Client: The target is a TfoX/Sxy family protein from Hyphomicrobiales: MDQDQADELFAAFGPVRVKRMFGGHGLYADGVMFGLVADDEIFLKAGPSNAPDFDAEGLGPFAYDTKTGRHVMTSYRRAPERALDDPDEMAAWARRSLAAAKAGKTPKPRSEKRPRKNAAE

The starting design is an 82-residue minibinder: DESEPVRRIDLFIDKNDILRVIIYSRSSVLEITTNVTNLSDRETRQLVDQTERLIRFTKPGDSLEQTFDIIEFIIIMFKKDQ

Structure prediction before any mutation:
């Protein structure tokens, strides 16, 4: 995805910056990543506030088979296909994903960790 | 709270060939682990180098969850390409 494509897709949502990353691109608004692009597919941030919207439409998580097994990022879900052709639909989904990303909730990490107040330095 | 800024990131491979990336904020710690046992020495070096490059570009103000998501994505995409 290039910047011109993002400007069209997110025209009703607002300014989106596309940042190149290994294997794909990140989608940023207000300095916050709310989406990922891999293999020409758009995945949007899902947290407790908006995960039911994806569930209701059967929109699955970002997942790949790798050399060491299948890996799933449950906090990123496919954008609905109709949003690719409808900027108003995309804006509704993107706003919810930006809000989820700003809330800062991480889906269950692979390893168990407790909060550590004095772990830094 | 994973919305807090990142303060520190540690990266190492343990004795069981698990790459561990530990991300610290003021009140939270998150960890990403990935198995490197079936990667060649070259592939393992490349994965470590890619992850370290990202860590060097992480700003102190970046949120813990955003940093976690980006590192996890890069690890997945690297292993997919191998």
């Amino acid at each position: 995805m290039d910047q011109d494509q993002a400007d069209e897709l997110f025209a009703a949502f607002g300014p989106v910056r596309v940042k190149r990353m290994f294997g794909g691109h990140g989608l940023y608004a207000d300095g916050v990543m709310f989406g990922l692009v891999a293999d020409d597919e758009i995945f949007l941030k899902a947290g407790p506030s908006n995960a039911p919207d994806f569930d209701a439409e059967g929109l699955g998580p970002f997942a790949y088979d790798t050399k060491t097994g299948r890996h799933v990022m449950t906090s990123y879900r496919r954008a609905p296909e109709r949003a690719l052709d409808d900027p108003d639909e995309m804006a509704a989904w993107a706003r919810r994903s930006l809000a989820a990303a700003k809330a800062g909730k991480t889906p269950k990490p692979r390893s168990e960790k407790r909060p550590r107040k004095n772990a830094a330095e | 709270d994973e919305s807090e800024p990142v303060r520190r990131i540690d990266l190492f491979i343990d004795k069981n060939d698990i790459l561990r990336v530990i991300i610290y904020s003021r009140s939270s710690v998150l960890e990403i682990t990935t198995n490197v046992t079936n990667l060649s020495d070259r592939e393992t070096r490349q994965l470590v180098d890619q992850t370290e490059r990202l860590i060097r570009f992480t700003k102190p103000g970046d949120s813990l969850e955003q940093t976690f998501d980006i590192i996890e994505f890069i690890i997945i995409m690297f292993k997919k390409d191998q």

How does it sit?

Consultant: All structures and binding outcomes here are computed, not measured. The binder mainly uses its second helix, laying Ile70, Phe73, Ile74, Ile76 and Met77 across a hydrophobic target surface that includes Met21, Phe22, Phe62 and Met73. At one end, binder Glu65 and Asp69 form salt bridges with target Lys45; at the other, binder Lys80 pairs with target Asp39. Each trial is compared with the parent, the best design so far.

Client: The first trial is M77W. This methionine touches target Phe22, Gly23, Ala38 and Phe62. What happens?

Consultant: Computed binding goes down. Tryptophan reaches target Asp39 and Tyr64 but loses Phe62, and the binder shifts. Its rigid ring probably fits less well than flexible methionine.

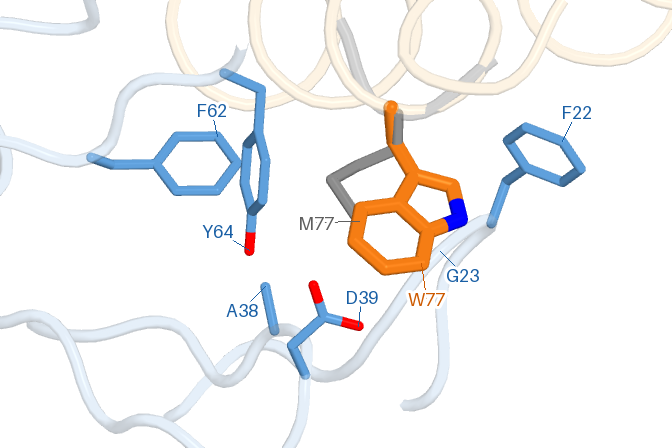
M77W beside target Phe22, Phe62 and Tyr64, with the old side chain gray, the new one orange and target residues blue. Only one of the repeated predictions is pictured each time, with dashes for its possible hydrogen bonds; the text counts only contacts that most of the models share.

Client: What about D69L? Besides pairing with target Lys45, the aspartate hydrogen-bonds to target Tyr76.

Consultant: It scores far below the parent, with no reliable placement on the target. Leucine can make neither polar interaction, which likely explains the drop.

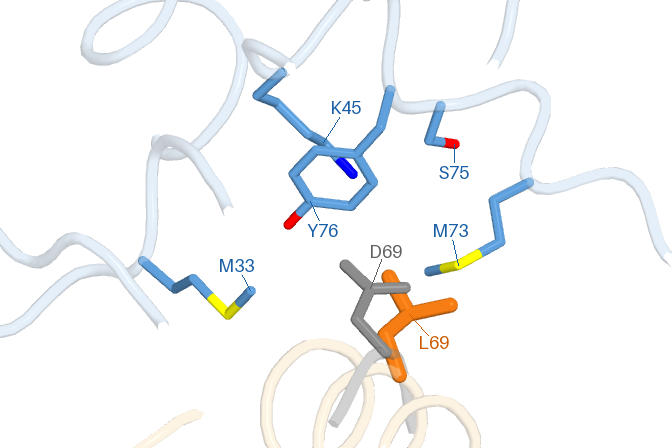
D69L near target Lys45, Met73 and Tyr76.

Client: F73I replaces the ring nestled among target Met21, Gly24, Leu36, Ala38, Phe62 and Met73. How does it fare?

Consultant: It is a far poorer predicted binder, and its position becomes uncertain. Isoleucine is hydrophobic too, but probably too short to span that pocket.

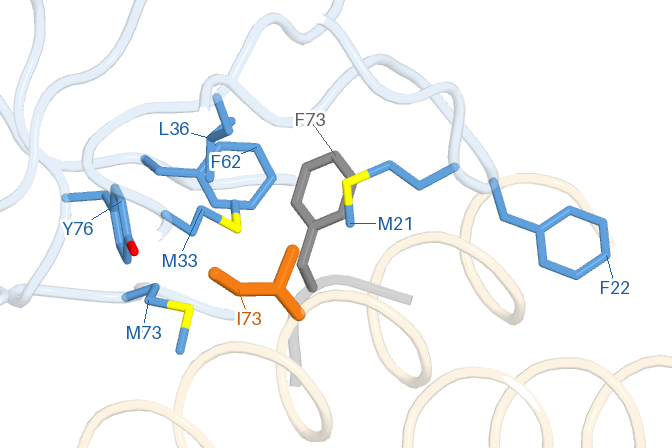
F73I among target Met21, Leu36 and Phe62.

Client: And F73L, in the same pocket?

Consultant: Computed binding again falls sharply, leaving no dependable arrangement. Together, these replacements suggest that the pocket needs the ring's size and flat shape.

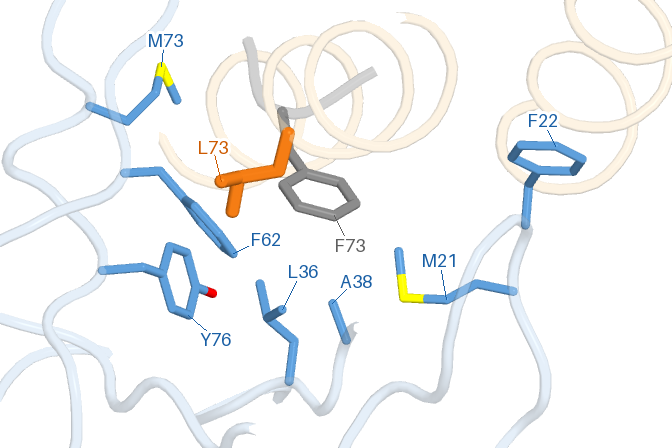
F73L among target Leu36, Ala38 and Phe62.

Client: Next is E2L/E31G/D69R. Binder Glu2, in a loop, grazes target Gly104 to Thr106; Glu31, on its third strand, has no stable contact; and Asp69 holds target Lys45 and Tyr76.

Consultant: This scores far below the parent and cannot be placed with confidence. Arginine would bring positive charge toward target Lys45, a plausible cause given D69L, but the three effects cannot be separated.

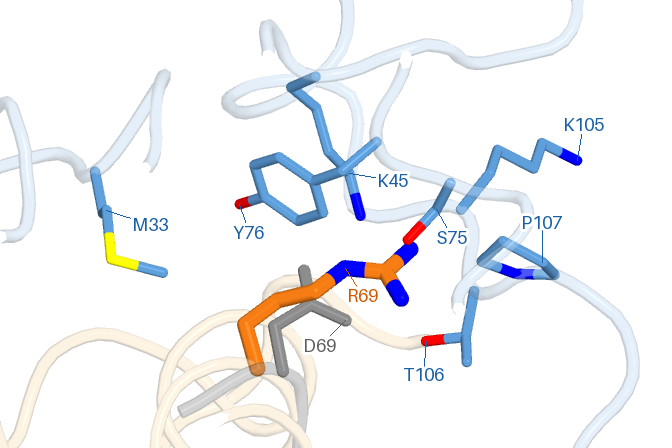
D69R near target Lys45 and Tyr76, with the variant overlaid on the parent's pose.

Client: What does N35D do? That third-strand asparagine only brushes target Thr68.

Consultant: Computed binding hardly changes, so the parent stays. The binder shifts and the aspartate finds no lasting partner, suggesting that the original contact matters little.

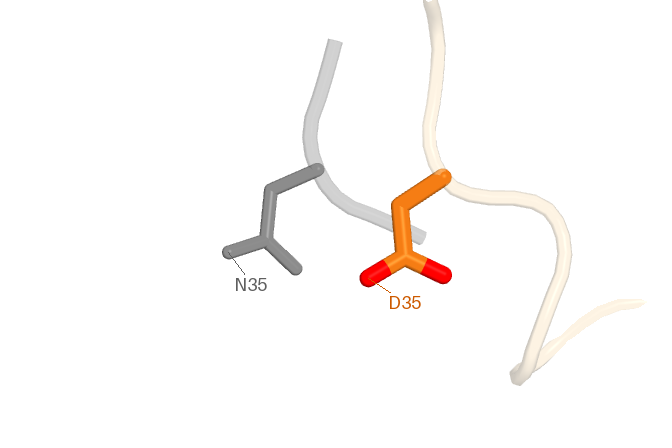
N35D, with no target residue near enough to show.

Client: And R7Y, where the first-strand arginine makes no consistent target contact?

Consultant: It scores level with the parent and is not kept. Packing changes a little elsewhere, but tyrosine also finds no steady partner, which probably explains the tie.

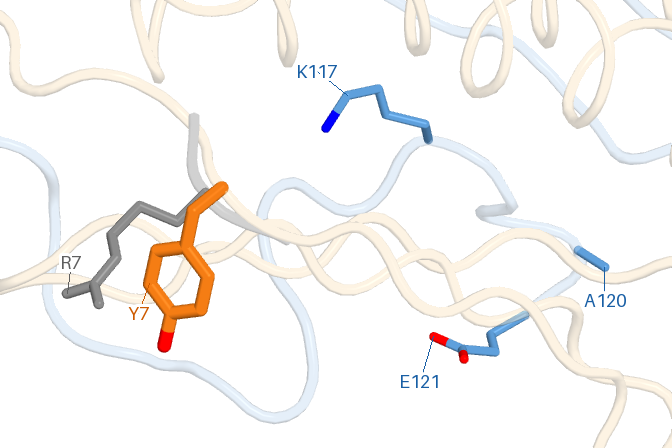
R7Y with target Lys117, Ala120 and Glu121.

Client: K79L changes a second-helix lysine that rests against target Thr66 and hydrogen-bonds to Thr68. What follows?

Consultant: Computed binding goes up greatly, making this the new parent. Leucine keeps target Thr66 and adds His71. Elsewhere, binder Leu39 meets target Lys67 and Thr68, and binder Ile74 meets target Met21. Nonpolar packing seems to suit this site better than a charged hydrogen-bond donor.

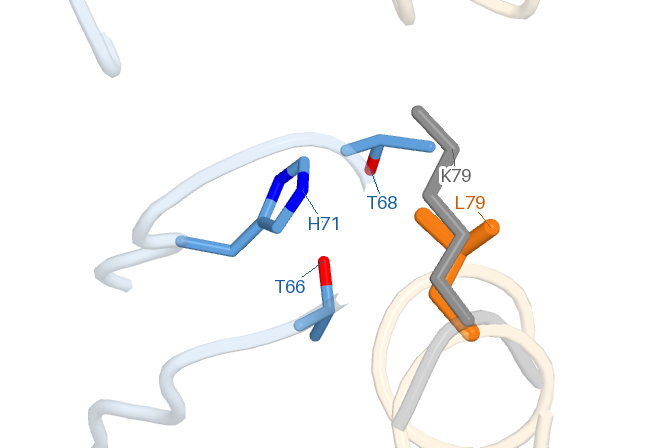
K79L beside target Thr66, Thr68 and His71.

Client: What about E2D? The glutamate now skims target Thr106 and Pro107.

Consultant: The variant is a far poorer predicted binder. Aspartate has no stable contact, the pose moves, binder Leu39 loses target Lys67 and Thr68, and binder Phe73 loses target Met73. The faint contacts at position 2 do not explain so large an effect.

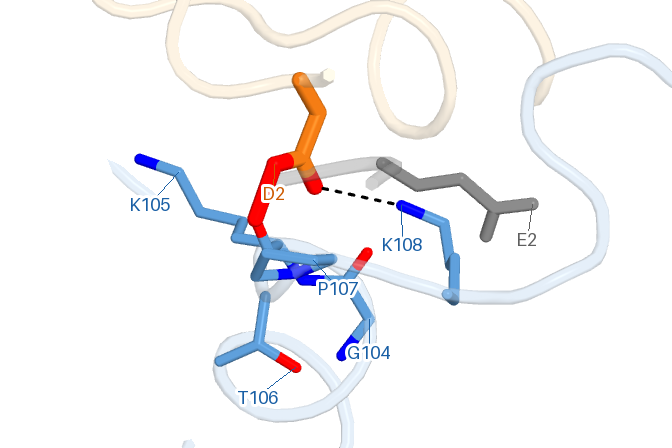
E2D near target Lys105, Thr106 and Pro107.

Client: And E2W, replacing that same lightly engaged glutamate?

Consultant: Computed binding holds steady, and the parent is retained. Tryptophan just grazes target Thr106, so negative charge appears unnecessary here.

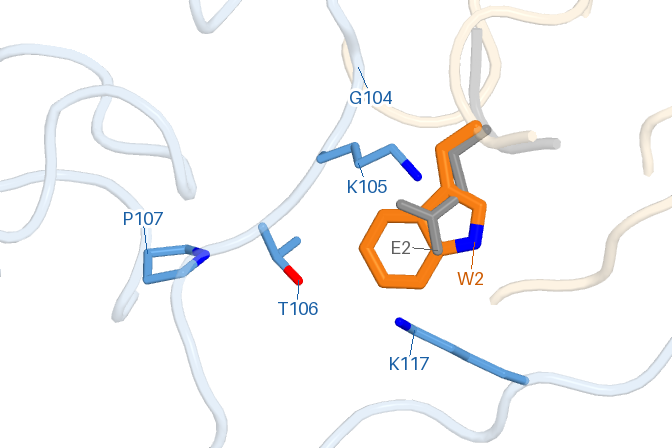
E2W near target Thr106 and Pro107.

Client: L54A shortens a first-helix leucine with no regular target contact. How does it compare?

Consultant: It scores above the parent and is carried forward. Alanine makes no steady contact either, but the binder resettles, bringing its Thr34 against target Thr68 and its Phe57 against target Lys19 and Met21. The benefit is probably indirect, with the smaller side chain permitting a different seating.

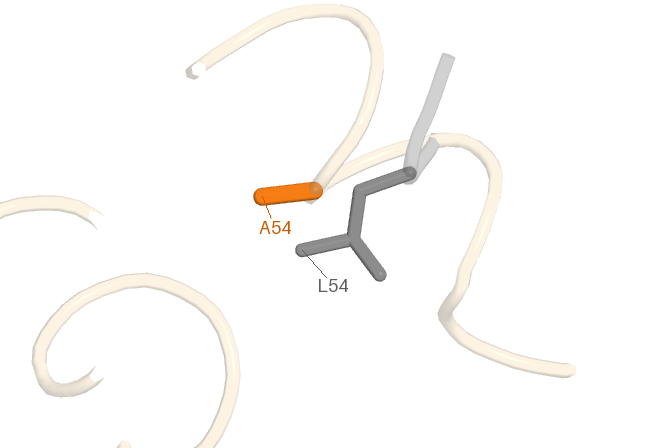
L54A, with no target residue within drawing range.

Client: What of E72P? This second-helix glutamate leans on target Met73.

Consultant: Computed binding drops steeply. Proline still touches target Met73 and adds Ala120, but the pose changes, separating binder Thr34 from target Thr68 and binder Gln66 from target Met33. Proline lacks a backbone amide hydrogen and likely distorts the main binding helix.

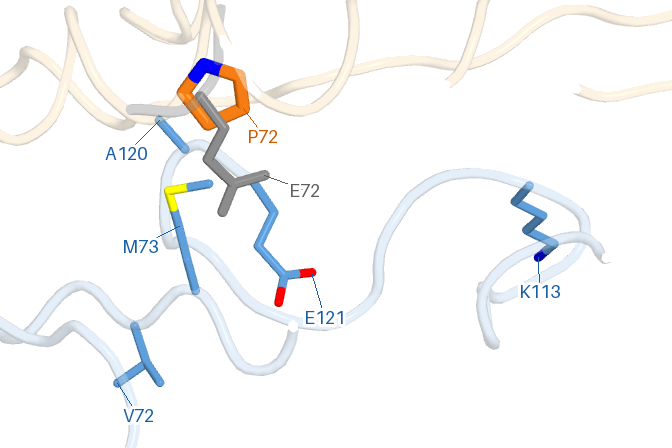
E72P near target Val72, Met73 and Ala120.

Client: Next comes L30Y/E65Q/K80E. Binder Leu30, on the third strand, brushes target Lys108. Binder Glu65 pairs with target Lys45, touches Gly104 and hydrogen-bonds to Thr106 and the Lys105 backbone. Binder Lys80 pairs with target Asp39 and lies against Tyr64.

Consultant: The combination scores far below the parent. Tyrosine grazes target Pro109, and glutamine keeps only the hydrogen bond to target Thr106. The new glutamate still touches target Tyr64 but sits near the negative Asp39. That repulsion is a likely contributor, though no replacement is isolated.

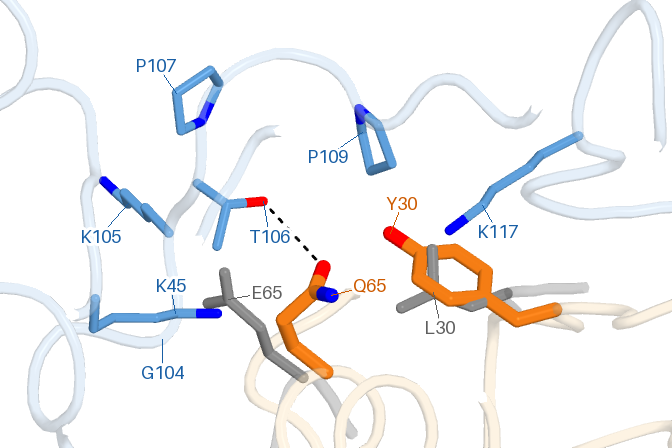
E65Q and L30Y with target Lys45, Thr106 and Pro109.

Client: And Q66F? This second-helix glutamine touches target Val32 and Met33, hydrogen-bonding to the latter's backbone.

Consultant: It is a poorer predicted binder. The ring contacts target Tyr28 and Met33, but the hydrogen bond disappears. As the pose shifts, binder Phe57 loses target Lys19 and binder Ile74 loses target Met21. The new packing apparently cannot repay those losses.

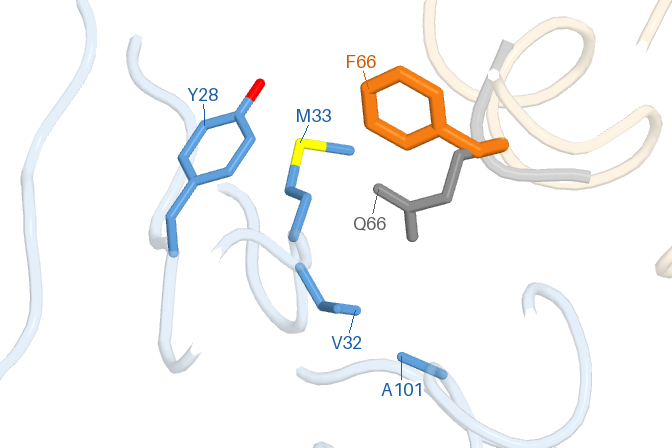
Q66F beside target Tyr28, Val32 and Met33.

Client: How about T34V/E65S/E72Q? The third-strand threonine touches target Thr68, binder Glu65 engages target Lys45 and the Gly104 to Thr106 loop, and binder Glu72 touches target Met73.

Consultant: Computed binding goes up, and all three enter the parent. Valine keeps target Thr68 and adds His71, serine hydrogen-bonds to target Lys45 and touches Gly104, and glutamine stays on target Met73. Extra nonpolar packing may help, but the credit belongs to the set.

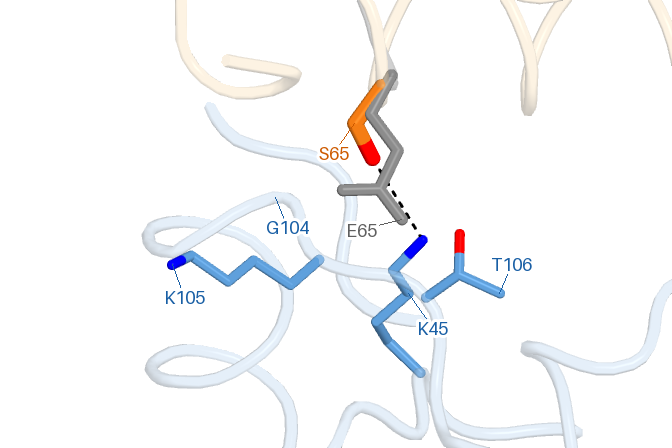
E65S beside target Lys45 and Gly104.

Client: S65G removes that serine side chain from beside target Lys45 and Gly104. What is the result?

Consultant: It scores about the same, so serine stays. Glycine holds no steady contact, while binder Glu2 picks up target Gly104. The serine's hydrogen bond seems dispensable.

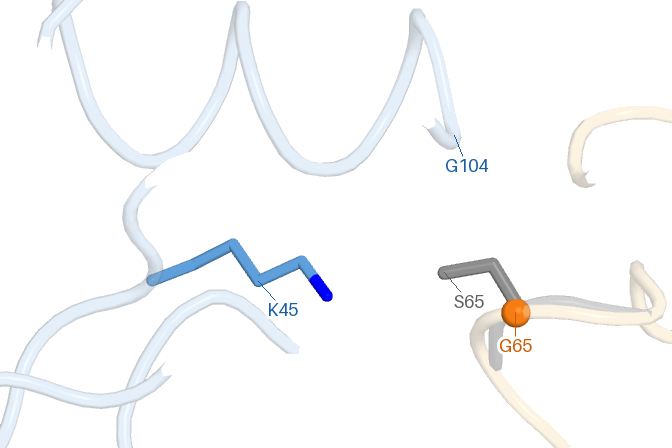
S65G beside target Lys45 and Gly104.

Client: And S65V, starting from those same serine contacts?

Consultant: Computed binding is essentially unchanged, and the parent stands. Valine touches target Gly104 without bonding to Lys45, again suggesting a tolerant position.

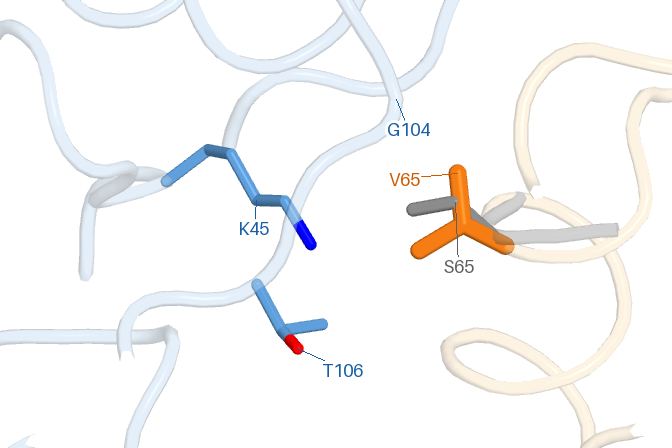
S65V near target Lys45, Gly104 and Thr106.

Client: Which design is best overall?

Consultant: The one carrying T34V/L54A/E65S/E72Q/K79L, a far better predicted binder than the start, with a confidently modelled interface: DESEPVRRIDLFIDKNDILRVIIYSRSSVLEITVNVTNLSDRETRQLVDQTERAIRFTKPGDSLSQTFDIIQFIIIMFLKDQ

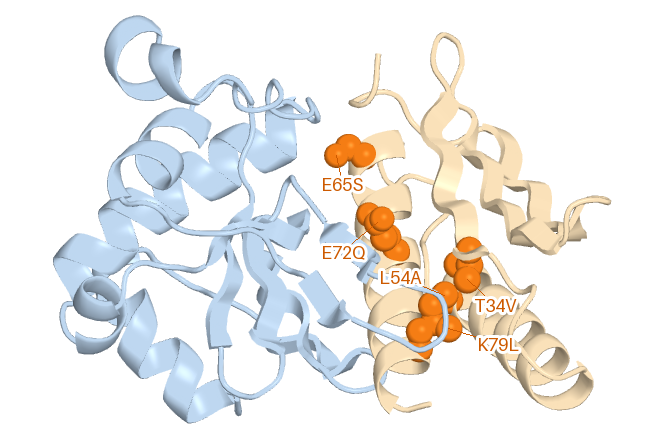
The final complex, with the target pale blue, the binder pale orange and side chains that differ from the start as orange spheres.

Client: So what does this target want from a binder?

Consultant: The predictions favor an unbroken helix with a hydrophobic face and polar anchors. On the binder, that means aromatic Phe73 in the central pocket and flexible Met77 beside it, flanked by Ile70, Ile74 and Ile76. Binder Asp69 supplies negative charge for target Lys45, and binder Gln66 bonds to the target Met33 backbone. Binder Lys80 complements target Asp39, though its importance is less certain.

They also favor nonpolar Leu79 on the binder, facing target Thr66 and His71, and a small residue at binder position 54. Binder Val34, Ser65 and Gln72 are supported as a group, with position 65 also accepting glycine or valine. The predictions argue against leucine or isoleucine at binder position 73, tryptophan at 77, phenylalanine at 66, proline at 72, losing the acid at 69 and, for unclear reasons, aspartate at 2.